# Probing a Charged and Aromatic Face on an IS200-like Transposase

## The site and the starting design

The target was an IS200-like transposase protein from Salinivirgaceae. Its chosen face poses a mixed chemical problem. Basic residues (Arg28, Lys32, Lys39, Arg47) lie close to acidic ones (Glu36, Glu84), with greasy and aromatic surface from Val29, Tyr33, Trp35 and Phe81 between them. A binder must bury the greasy parts without leaving charges badly matched.

Target sequence: MNIQTQSIYHIIFSTLNDENTLVKNGQRVLFKYIWEHLKNKNCELLRINGTANHLHLAVNISPIIPLDALIKDIKQSSTDFIGESHLFPTFAGWQDGYTAFTHSFKEKKELIDYIKKQEEYHQKSTFEEEISQLIKMHGLA

The starting binder was a 90-residue helical miniprotein. On helix 1, aspartate 17 formed a salt bridge with target Arg28, and in the loop that followed, aspartate 20 paired with Arg47. Helix 4 supplied the greasy core: valine 63, leucine 64 and phenylalanine 67. Helix 5 closed the edge near Glu84, Ser85 and His86.

Starting sequence: QLSELGEALLKLVKELDETDDFDDYDEIASKLRRVLRSNSEDNREDIRELVEILAEENPALAVLLIFMLRRIFNNGDEEFYEELFEIVFN

Predicted structure:
């Protein structure tokens, strides 16, 4: 039997001290960079979006890459890219840590839609409120 | 003022920037690769000129173009790509 896996993660992390350093004009370039980076790691980026202080990724990860190692790699690689390209002049790094939840294939479209609507969502809710709600929804602490 | 190559590259990088679909991204990136490979001339001056224009109008789009060019050519000419980044931010 060939290896058949589907491991969909909703991954969330923020800028250092949640500072608003990811100016809108550069966000799409960062998203394309992460898209290409994940493709080279045999991971499927299903959706990425964010605000000035945090990112949401929906990723179907490779079965051979630990989640923690992948997230650290994304953070390091994007930090190097931002520095080299001067894409975000005030960027000071990513905040340590992340939030991540698994999703079934049936939940894929709903997850992608949620990630697409980050600007609309944050017209009414803060990042802190969003994380608290997601943690409660997924049965964590 | 842009050459035919410069205009083709500009069109494709704008399309690349605007898409939110990964399959469309791959298709557009493939077109960009073909435009550059079908051209037998040294394209560096046309590329530099486009980067200069984009640096004034949309620096983020210039960064995207340089990133894609580095990926496409994979020729190890880091001095050229460093020069292009300097145009955008100096």
């Amino acid at each position: 039997m060939n290896i058949q896996t589907q491991s969909i993660y909703h991954i969330i992390f923020s800028t250092l001290n949640d500072e608003n350093t990811l100016v809108k004009n550069g966000q799409r370039v960062l998203f394309k960079y992460i898209w290409e980076h994940l493709k080279n790691k045999n991971c499927e980026l299903l959706r990425i979006n964010g605000t000035a202080n945090h990112l949401h990724l929906a990723v179907n990860i490779s079965p051979i890459i630990p989640l923690d190692a992948l997230i650290k790699d994304i953070k390091q690689s994007s930090t190097d890219f931002i520095g080299e390209s001067h894409l975000f002049p005030t960027f000071a790094g990513w905040q340590d840590g992340y939030t991540a939840f698994t999703h079934s294939f049936k939940e894929k479209k709903e997850l992608i839609d949620y990630i697409k609507k980050q600007e609309e969502y944050h017209q009414k809710s803060t990042f802190e409120e969003e994380i608290s709600q997601l943690i409660k929804m997924h049965g964590l602490a | 003022q842009l050459s035919e190559l410069g205009e083709a590259l500009l069109k494709l990088v704008k399309e690349l920037d605007e898409t939110d679909d990964f399959d469309d991204y791959d298709e557009i990136a493939s077109k960009l690769r073909r435009v550059l490979r079908s051209n037998s001339e040294d394209n560096r001056e046309d590329i530099r000129e486009l980067v200069e224009i984009l640096a004034e109008e949309n620096p983020a789009l210039a960064v995207l173009l340089i990133f894609m060019l580095r990926r496409i050519f994979n020729n190890g000419d880091e001095e050229f790509y460093e020069e292009l980044f300097e145009i955008v931010f100096n």

Every structure and every verdict below was computed; no binding was measured. Each variant was built on the running best and replaced it only if predicted to be better.

## Helix 5 beside Glu84 and Ser85

The first variant combined leucine 16 to lysine with phenylalanine 85 to leucine. On helix 1, leucine 16 had only grazed target Lys32; on helix 5, phenylalanine 85 had packed against Glu84 and Ser85. Predicted affinity fell sharply, and the model could not place the complex with confidence, so no new contacts can be read. Lysine 16 would have brought positive charge towards Lys32, a plausible handicap, but the two swaps were not separated.

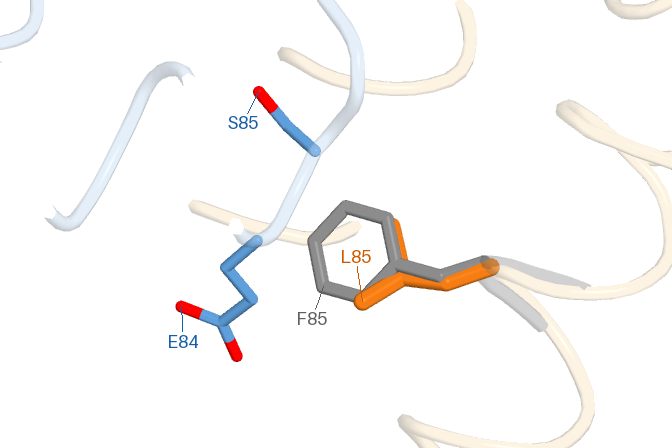
Close-up of phenylalanine 85 (gray) to leucine (orange), laid onto the earlier design's pose, with target Glu84 and Ser85 in blue. Here and below, any dashes link polar atoms that lie close in one sampled model; the text counts only contacts that most of the models share.

The next variant changed phenylalanine 85 to tyrosine, again starting from a ring packed on Glu84 and Ser85. The swap was predicted to be helpful, and tyrosine 85 entered the running best. The ring kept the same two neighbors. The likely gain was a hydroxyl group suited to this polar edge, although no new hydrogen bond appeared.

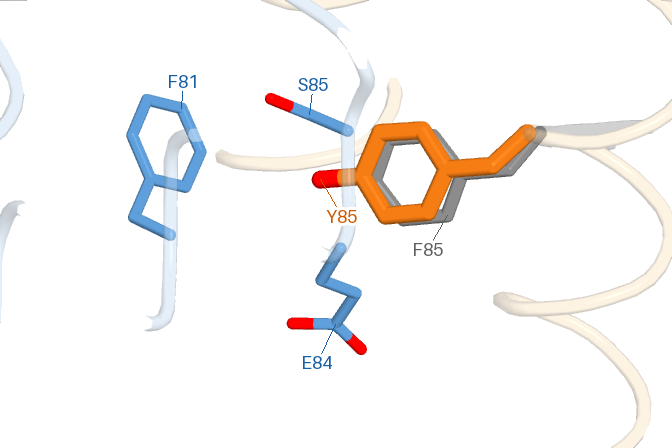
Close-up of phenylalanine 85 to tyrosine, with target Phe81, Glu84 and Ser85.

## Helix 4 against Tyr33, Glu36 and Phe81

Phenylalanine 67 sat on helix 4, packed against target Tyr33, Glu36 and Phe81. Phenylalanine 67 to tyrosine was strongly disfavored by the calculation. The listed contacts were unchanged and so do not explain the loss; perhaps the added hydroxyl was poorly accommodated in this packed spot.

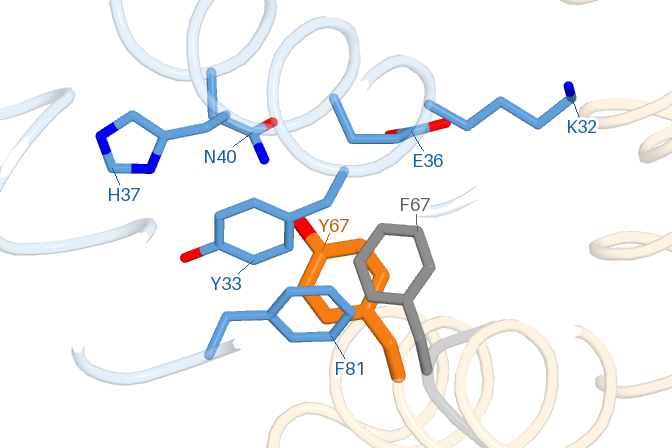
Close-up of phenylalanine 67 to tyrosine, with target Lys32, Tyr33, Glu36, His37, Asn40 and Phe81.

## Helix 2 and the end of helix 5

Two swaps came together here: alanine 29 to lysine on helix 2, where the alanine had no steady target contact, and phenylalanine 89 to histidine on helix 5, where the ring had packed on Ser85 and His86. Predicted affinity rose by a large margin, and both changes were carried forward. Lysine 29 formed a salt bridge with Glu36, while histidine 89 hydrogen-bonded to His86 and still packed on it. Arginine 71 of the binder lost its packing on Glu36. Opposite charge at Glu36 probably helped, but the pair does not show how the gain was shared.

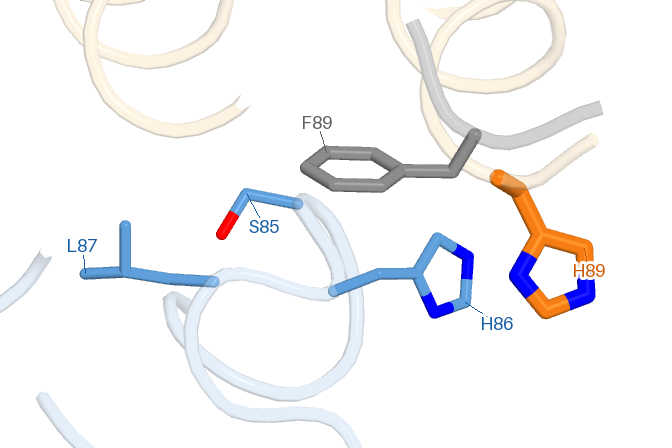
Close-up of phenylalanine 89 to histidine, with target Ser85, His86 and Leu87.

## Return to the helix 4 core

Phenylalanine 67 to isoleucine again changed the residue resting on Tyr33, Glu36 and Phe81. The calculation disfavored it. Isoleucine kept Tyr33 and Phe81 but lost Glu36, and alanine 60 nearby lost its packing on Asn25. A smaller side chain without a ring probably filled the space less well.

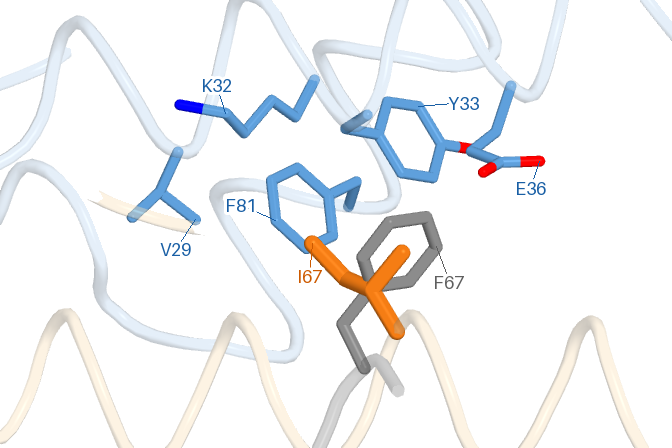
Close-up of phenylalanine 67 to isoleucine, with target Val29, Lys32, Tyr33, Glu36 and Phe81.

## From Arg28 across to Glu36

The next variant joined aspartate 17 to tyrosine with methionine 68 to phenylalanine. Aspartate 17 had bridged to Arg28 by its charge, and its backbone had hydrogen-bonded to Arg28 and Lys32; methionine 68, on helix 4, had only brushed Glu36. Predicted affinity fell. Tyrosine 17 kept the backbone bonds, packed on Arg28 and Val29, and hydrogen-bonded through its side chain to the backbone of Asn25. Phenylalanine 68 packed on Glu36, but aspartate 20 lost its salt bridge with Arg47. That lost charge pair may account for some of the fall; neither swap can be blamed from this variant alone.

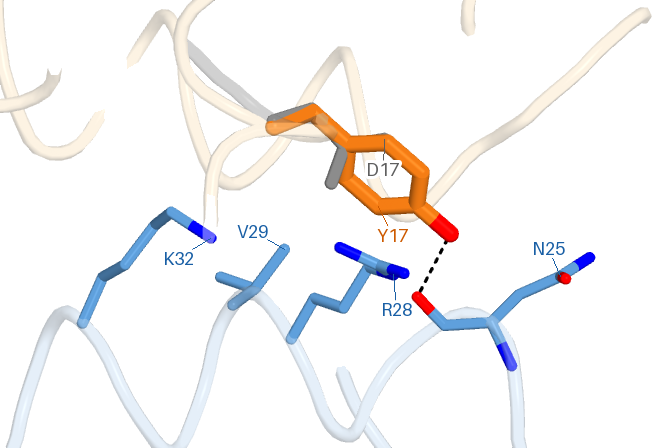
Close-up of aspartate 17 to tyrosine, with target Asn25, Arg28, Val29 and Lys32.

Phenylalanine 67 to lysine put a charge in place of the ring that had covered Tyr33, Glu36 and Phe81. The swap was predicted to be very harmful. Lysine 67 still packed on Tyr33 and gained a salt bridge with Glu84, but it left Phe81, and the bond between aspartate 20 and Arg47 disappeared. The new charge pair apparently could not repay the lost greasy contact.

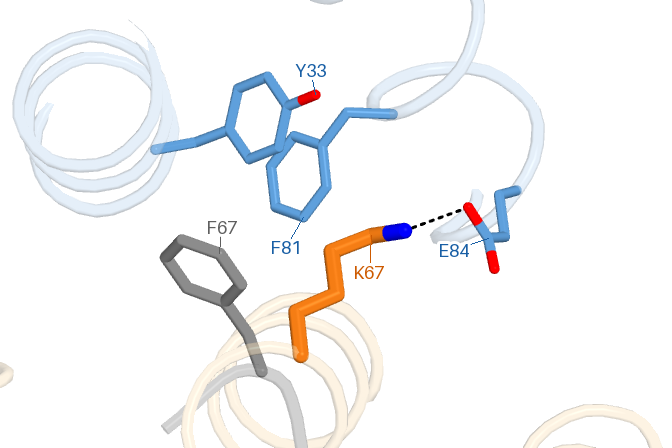
Close-up of phenylalanine 67 to lysine, the old binder laid onto the new pose, with target Tyr33, Phe81 and Glu84.

Lysine 29 to arginine exchanged one positive side chain for another at the salt bridge with Glu36. It was disfavored by the calculation. Arginine 29 kept that bridge and also packed on Trp35 and Glu36, yet the whole pose shifted, costing aspartate 20 its link to Arg47 and alanine 60 its packing on Asn25. The bulkier arginine may have fitted less well, even with the right charge.

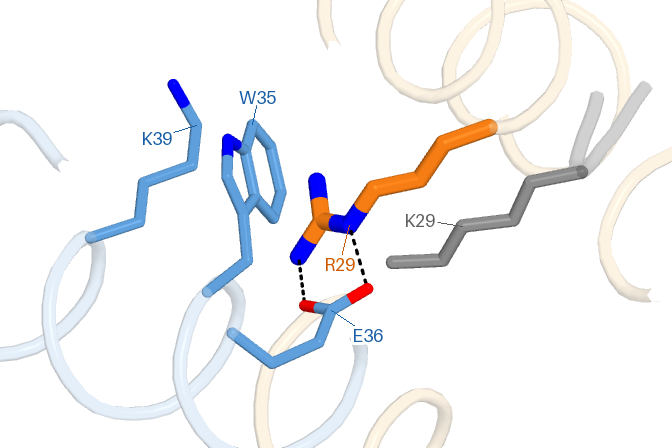
Close-up of lysine 29 to arginine, with target Trp35, Glu36 and Lys39.

## The Asn25 end

Valine 13 to isoleucine, on helix 1 and away from any steady target contact, was paired with asparagine 58 to methionine, in a loop where the asparagine had hydrogen-bonded to Asn25. Predicted affinity hardly moved, and the running best stood. Methionine 58 made no steady contact, and alanine 60 lost its packing on Asn25. The polar bond at this end seems to have contributed little.

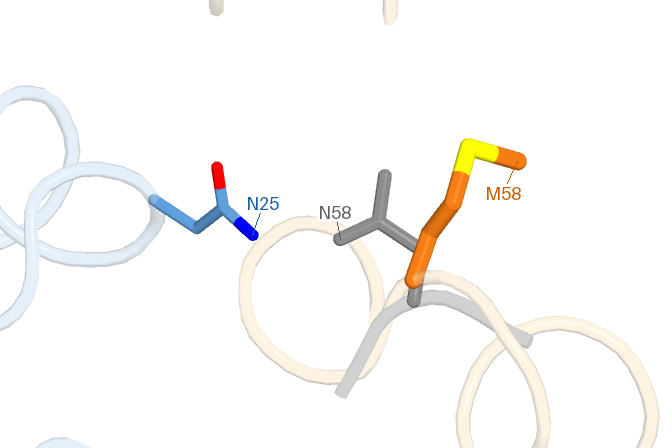
Close-up of asparagine 58 to methionine, with target Asn25.

Aspartate 17 to tyrosine then returned with alanine 8 to glutamate, a helix 1 position without steady target contact. The aspartate again gave up its salt bridge with Arg28. The pair was predicted to be harmless, without being an improvement. Tyrosine 17 hydrogen-bonded to the backbone of Asn25 and packed on Arg28 and Val29; glutamate 8 touched nothing steadily. The new contacts probably offset the lost charge pair.

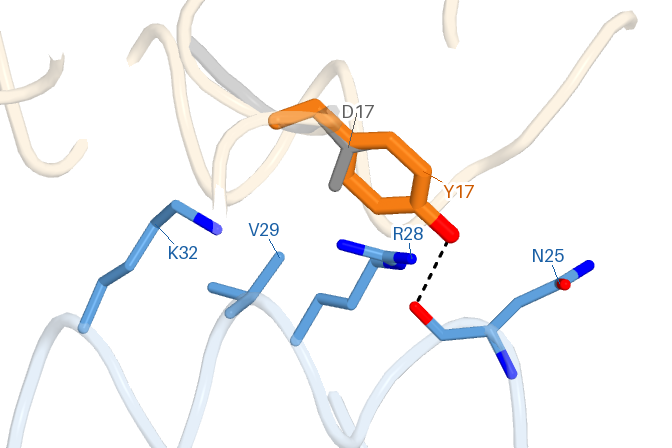
Close-up of aspartate 17 to tyrosine, with target Asn25, Arg28, Val29 and Lys32.

## The Arg47 and Glu84 charges

Aspartate 20 to glutamate and arginine 70 to glutamate were combined next. Aspartate 20 had bridged to Arg47, and arginine 70, on helix 4, had bridged to Glu84. The calculation scarcely distinguished this variant from the running best, which was kept. Glutamate 20 held Arg47, while glutamate 70 sat near the like charge of Glu84. The arginine's bridge was evidently worth little in the model, perhaps because it was easily replaced by water.

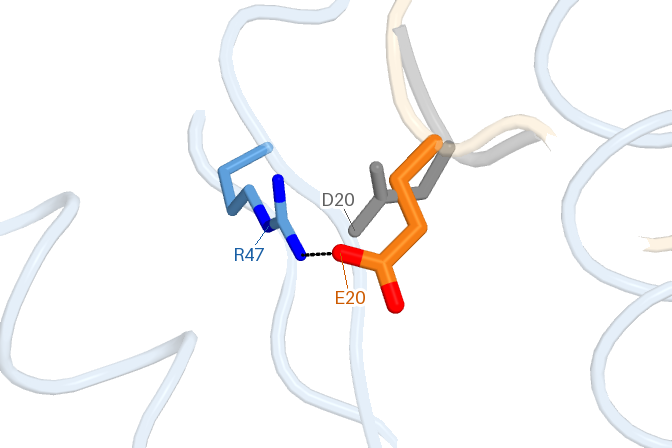
Close-up of aspartate 20 to glutamate, with target Arg47.

## Glu36, Asn25 and the outer helix faces

Lysine 29 to glutamate reversed the charge facing Glu36, and alanine 60 to glycine trimmed the helix 4 side chain that packed on Asn25. Predicted affinity dropped steeply. Glutamate 29 now faced a like charge, and glycine 60 merely skimmed Val29. Repulsion at Glu36 is a likely cause, though the loss at position 60 could have added to it.

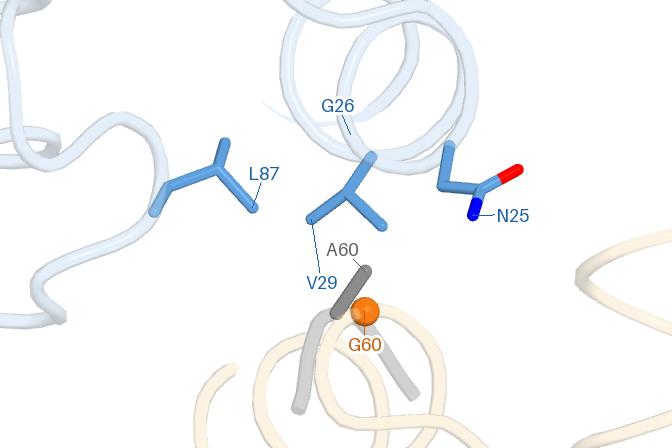
Close-up of alanine 60 to glycine, with target Asn25, Gly26, Val29 and Leu87.

Aspartate 17 to tyrosine appeared once more, now with isoleucine 66 to valine, a helix 4 position with no steady target contact. The salt bridge from residue 17 to Arg28 was again at stake. The result was neutral, so neither swap was retained. Tyrosine 17 reached the Asn25 backbone and packed on Arg28 and Val29, while aspartate 20 formed a salt bridge with Arg28. Together these probably made up for the missing charge.

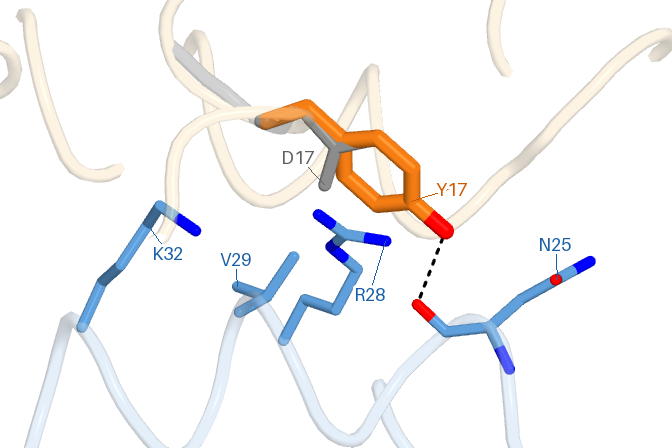
Close-up of aspartate 17 to tyrosine, with target Asn25, Arg28, Val29 and Lys32.

Aspartate 20 to glutamate was then tested alone, at the salt bridge with Arg47. It was predicted to be harmless, with no real gain. Glutamate 20 kept the bridge, as expected from its equal charge.

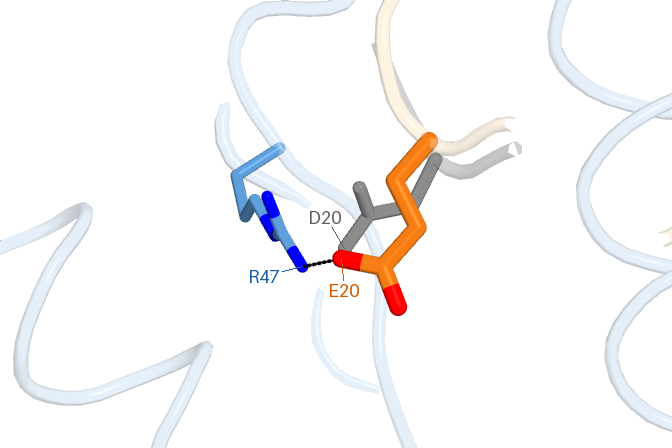
Close-up of aspartate 20 to glutamate, with target Arg47.

Glutamate 86 to arginine reversed a charge on helix 5 that had no steady target contact. Predicted affinity stayed about level. Arginine 86 made no steady contact either, which fits a position facing away from the interface.

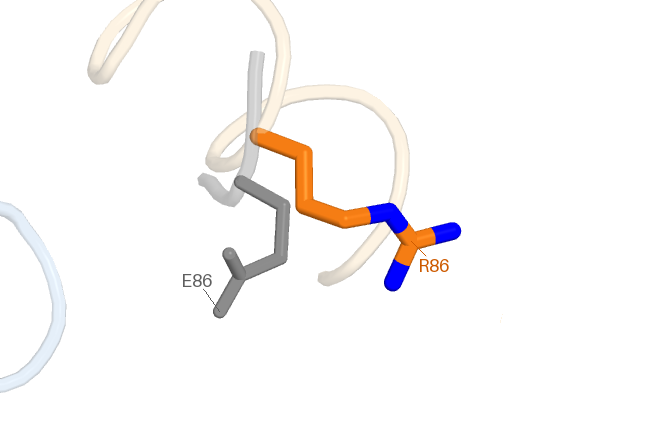
Close-up of glutamate 86 to arginine, with no target residue close enough to be drawn.

## Helix 4 and its neighbors

Aspartate 17 to tyrosine was joined by leucine 64 to aspartate. Residue 17 had held Arg28, and leucine 64 had packed on Val29 and Lys32. The variant was heavily disfavored by the calculation. Tyrosine 17 kept the Asn25 backbone bond and Val29 but lost Arg28; aspartate 64 bridged to Lys32 while still touching Val29. Since the tyrosine had been tolerated in two other pairs, suspicion falls on aspartate 64, a charge placed in a greasy seam.

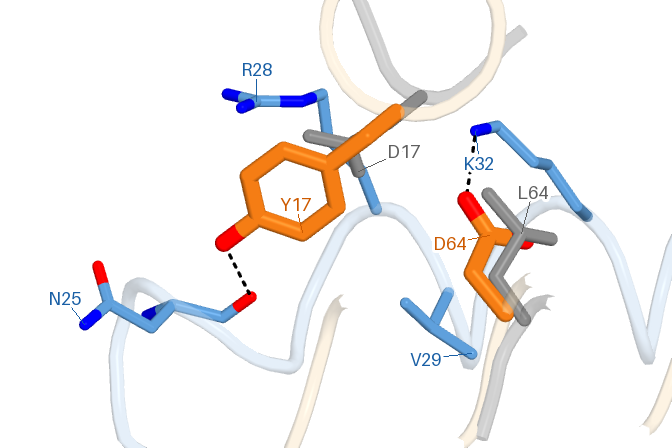
Close-up of aspartate 17 to tyrosine and leucine 64 to aspartate, with target Asn25, Arg28, Val29 and Lys32.

Alanine 60 to lysine came with arginine 70 to glutamate, altering the packing on Asn25 and the bridge to Glu84. Predicted affinity fell. Lysine 60 still packed on Asn25, but glutamate 70 faced Glu84, leucine 64 lost Val29, and aspartate 20 lost Arg47. Glutamate 70 had been tolerated earlier, so the bulky lysine is the likelier culprit, though this was not isolated.

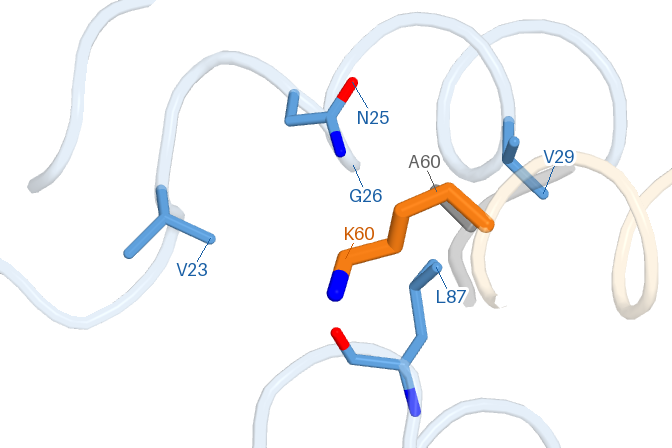
Close-up of alanine 60 to lysine, with target Val23, Asn25, Gly26, Val29 and Leu87.

Phenylalanine 67 to proline removed the ring from Tyr33, Glu36 and Phe81, alongside valine 88 to aspartate on helix 5, where the valine had barely met Ser85. The pair was predicted to be severely harmful. The pose shifted, neither new residue held a steady contact, and aspartate 20 moved from Arg47 to Arg28. Proline commonly disrupts helices, which may explain much of this, but the swaps were not separated.

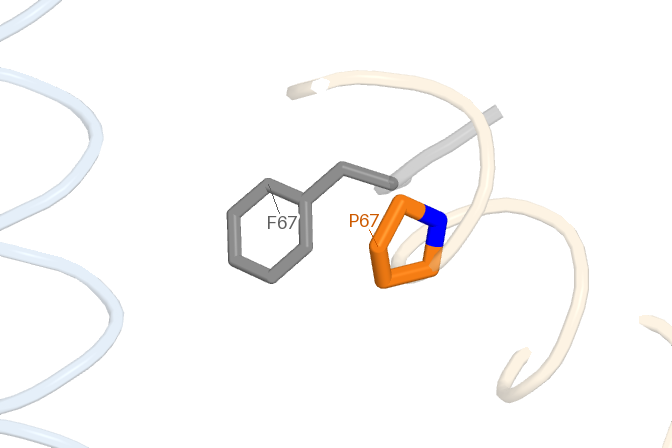
Close-up of phenylalanine 67 to proline, the old binder laid onto the new pose, with no target residue close enough to be drawn.

Aspartate 20 to tyrosine removed the charge facing Arg47, and tyrosine 85 to phenylalanine restored the original ring on Glu84 and Ser85. Predicted affinity collapsed, and no trustworthy arrangement emerged from which to read contacts. Loss of the negative charge at position 20 may have mattered most, but the pair leaves this open.

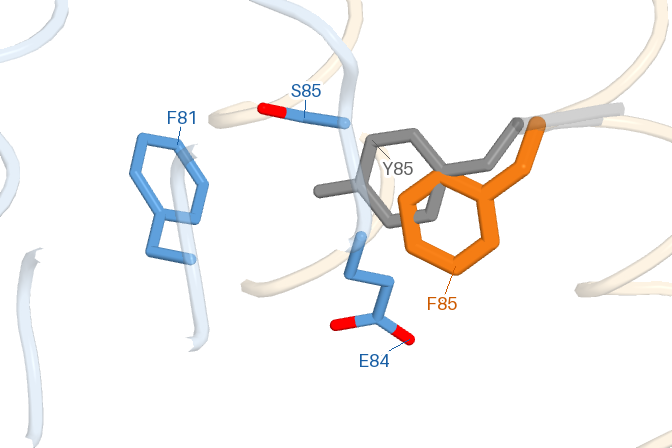
Close-up of tyrosine 85 to phenylalanine, laid onto the earlier design's pose, with target Phe81, Glu84 and Ser85.

## The final design

The overall best was therefore the variant carrying lysine 29, tyrosine 85 and histidine 89, predicted to be far better than the starting design.

Final sequence: QLSELGEALLKLVKELDETDDFDDYDEIKSKLRRVLRSNSEDNREDIRELVEILAEENPALAVLLIFMLRRIFNNGDEEFYEELYEIVHN

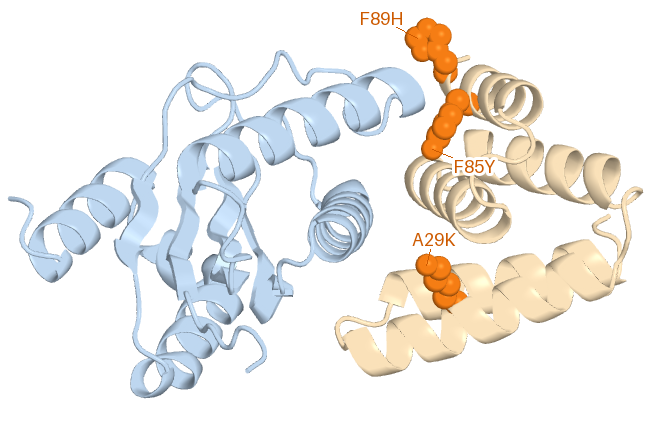
The whole final complex, with the target in pale blue, the binder in pale orange and the side chains that differ from the start as orange spheres.

## What this target wants from a binder

The predictions favor a greasy helix 4 core. Position 67 wants phenylalanine: tyrosine, isoleucine and lysine each failed alone, and proline failed in a pair. Position 64 probably wants a greasy side chain such as leucine, and position 60 a small one such as alanine, though the evidence for both comes from pairs.

Around this core, charge should match the target. Position 29 favors lysine facing Glu36; arginine was worse, and glutamate did badly in a pair. Position 20 accepts aspartate or glutamate opposite Arg47. On helix 5, tyrosine is favored at 85, while histidine at 89 remains promising but was never tested apart from lysine 29.

Some contacts looked dispensable: the salt bridges from aspartate 17 and arginine 70, and the hydrogen bond from asparagine 58. The main things to avoid are charge within the greasy core, like charge against Glu36, and bulk at position 60. A new salt bridge did not reliably repay lost packing.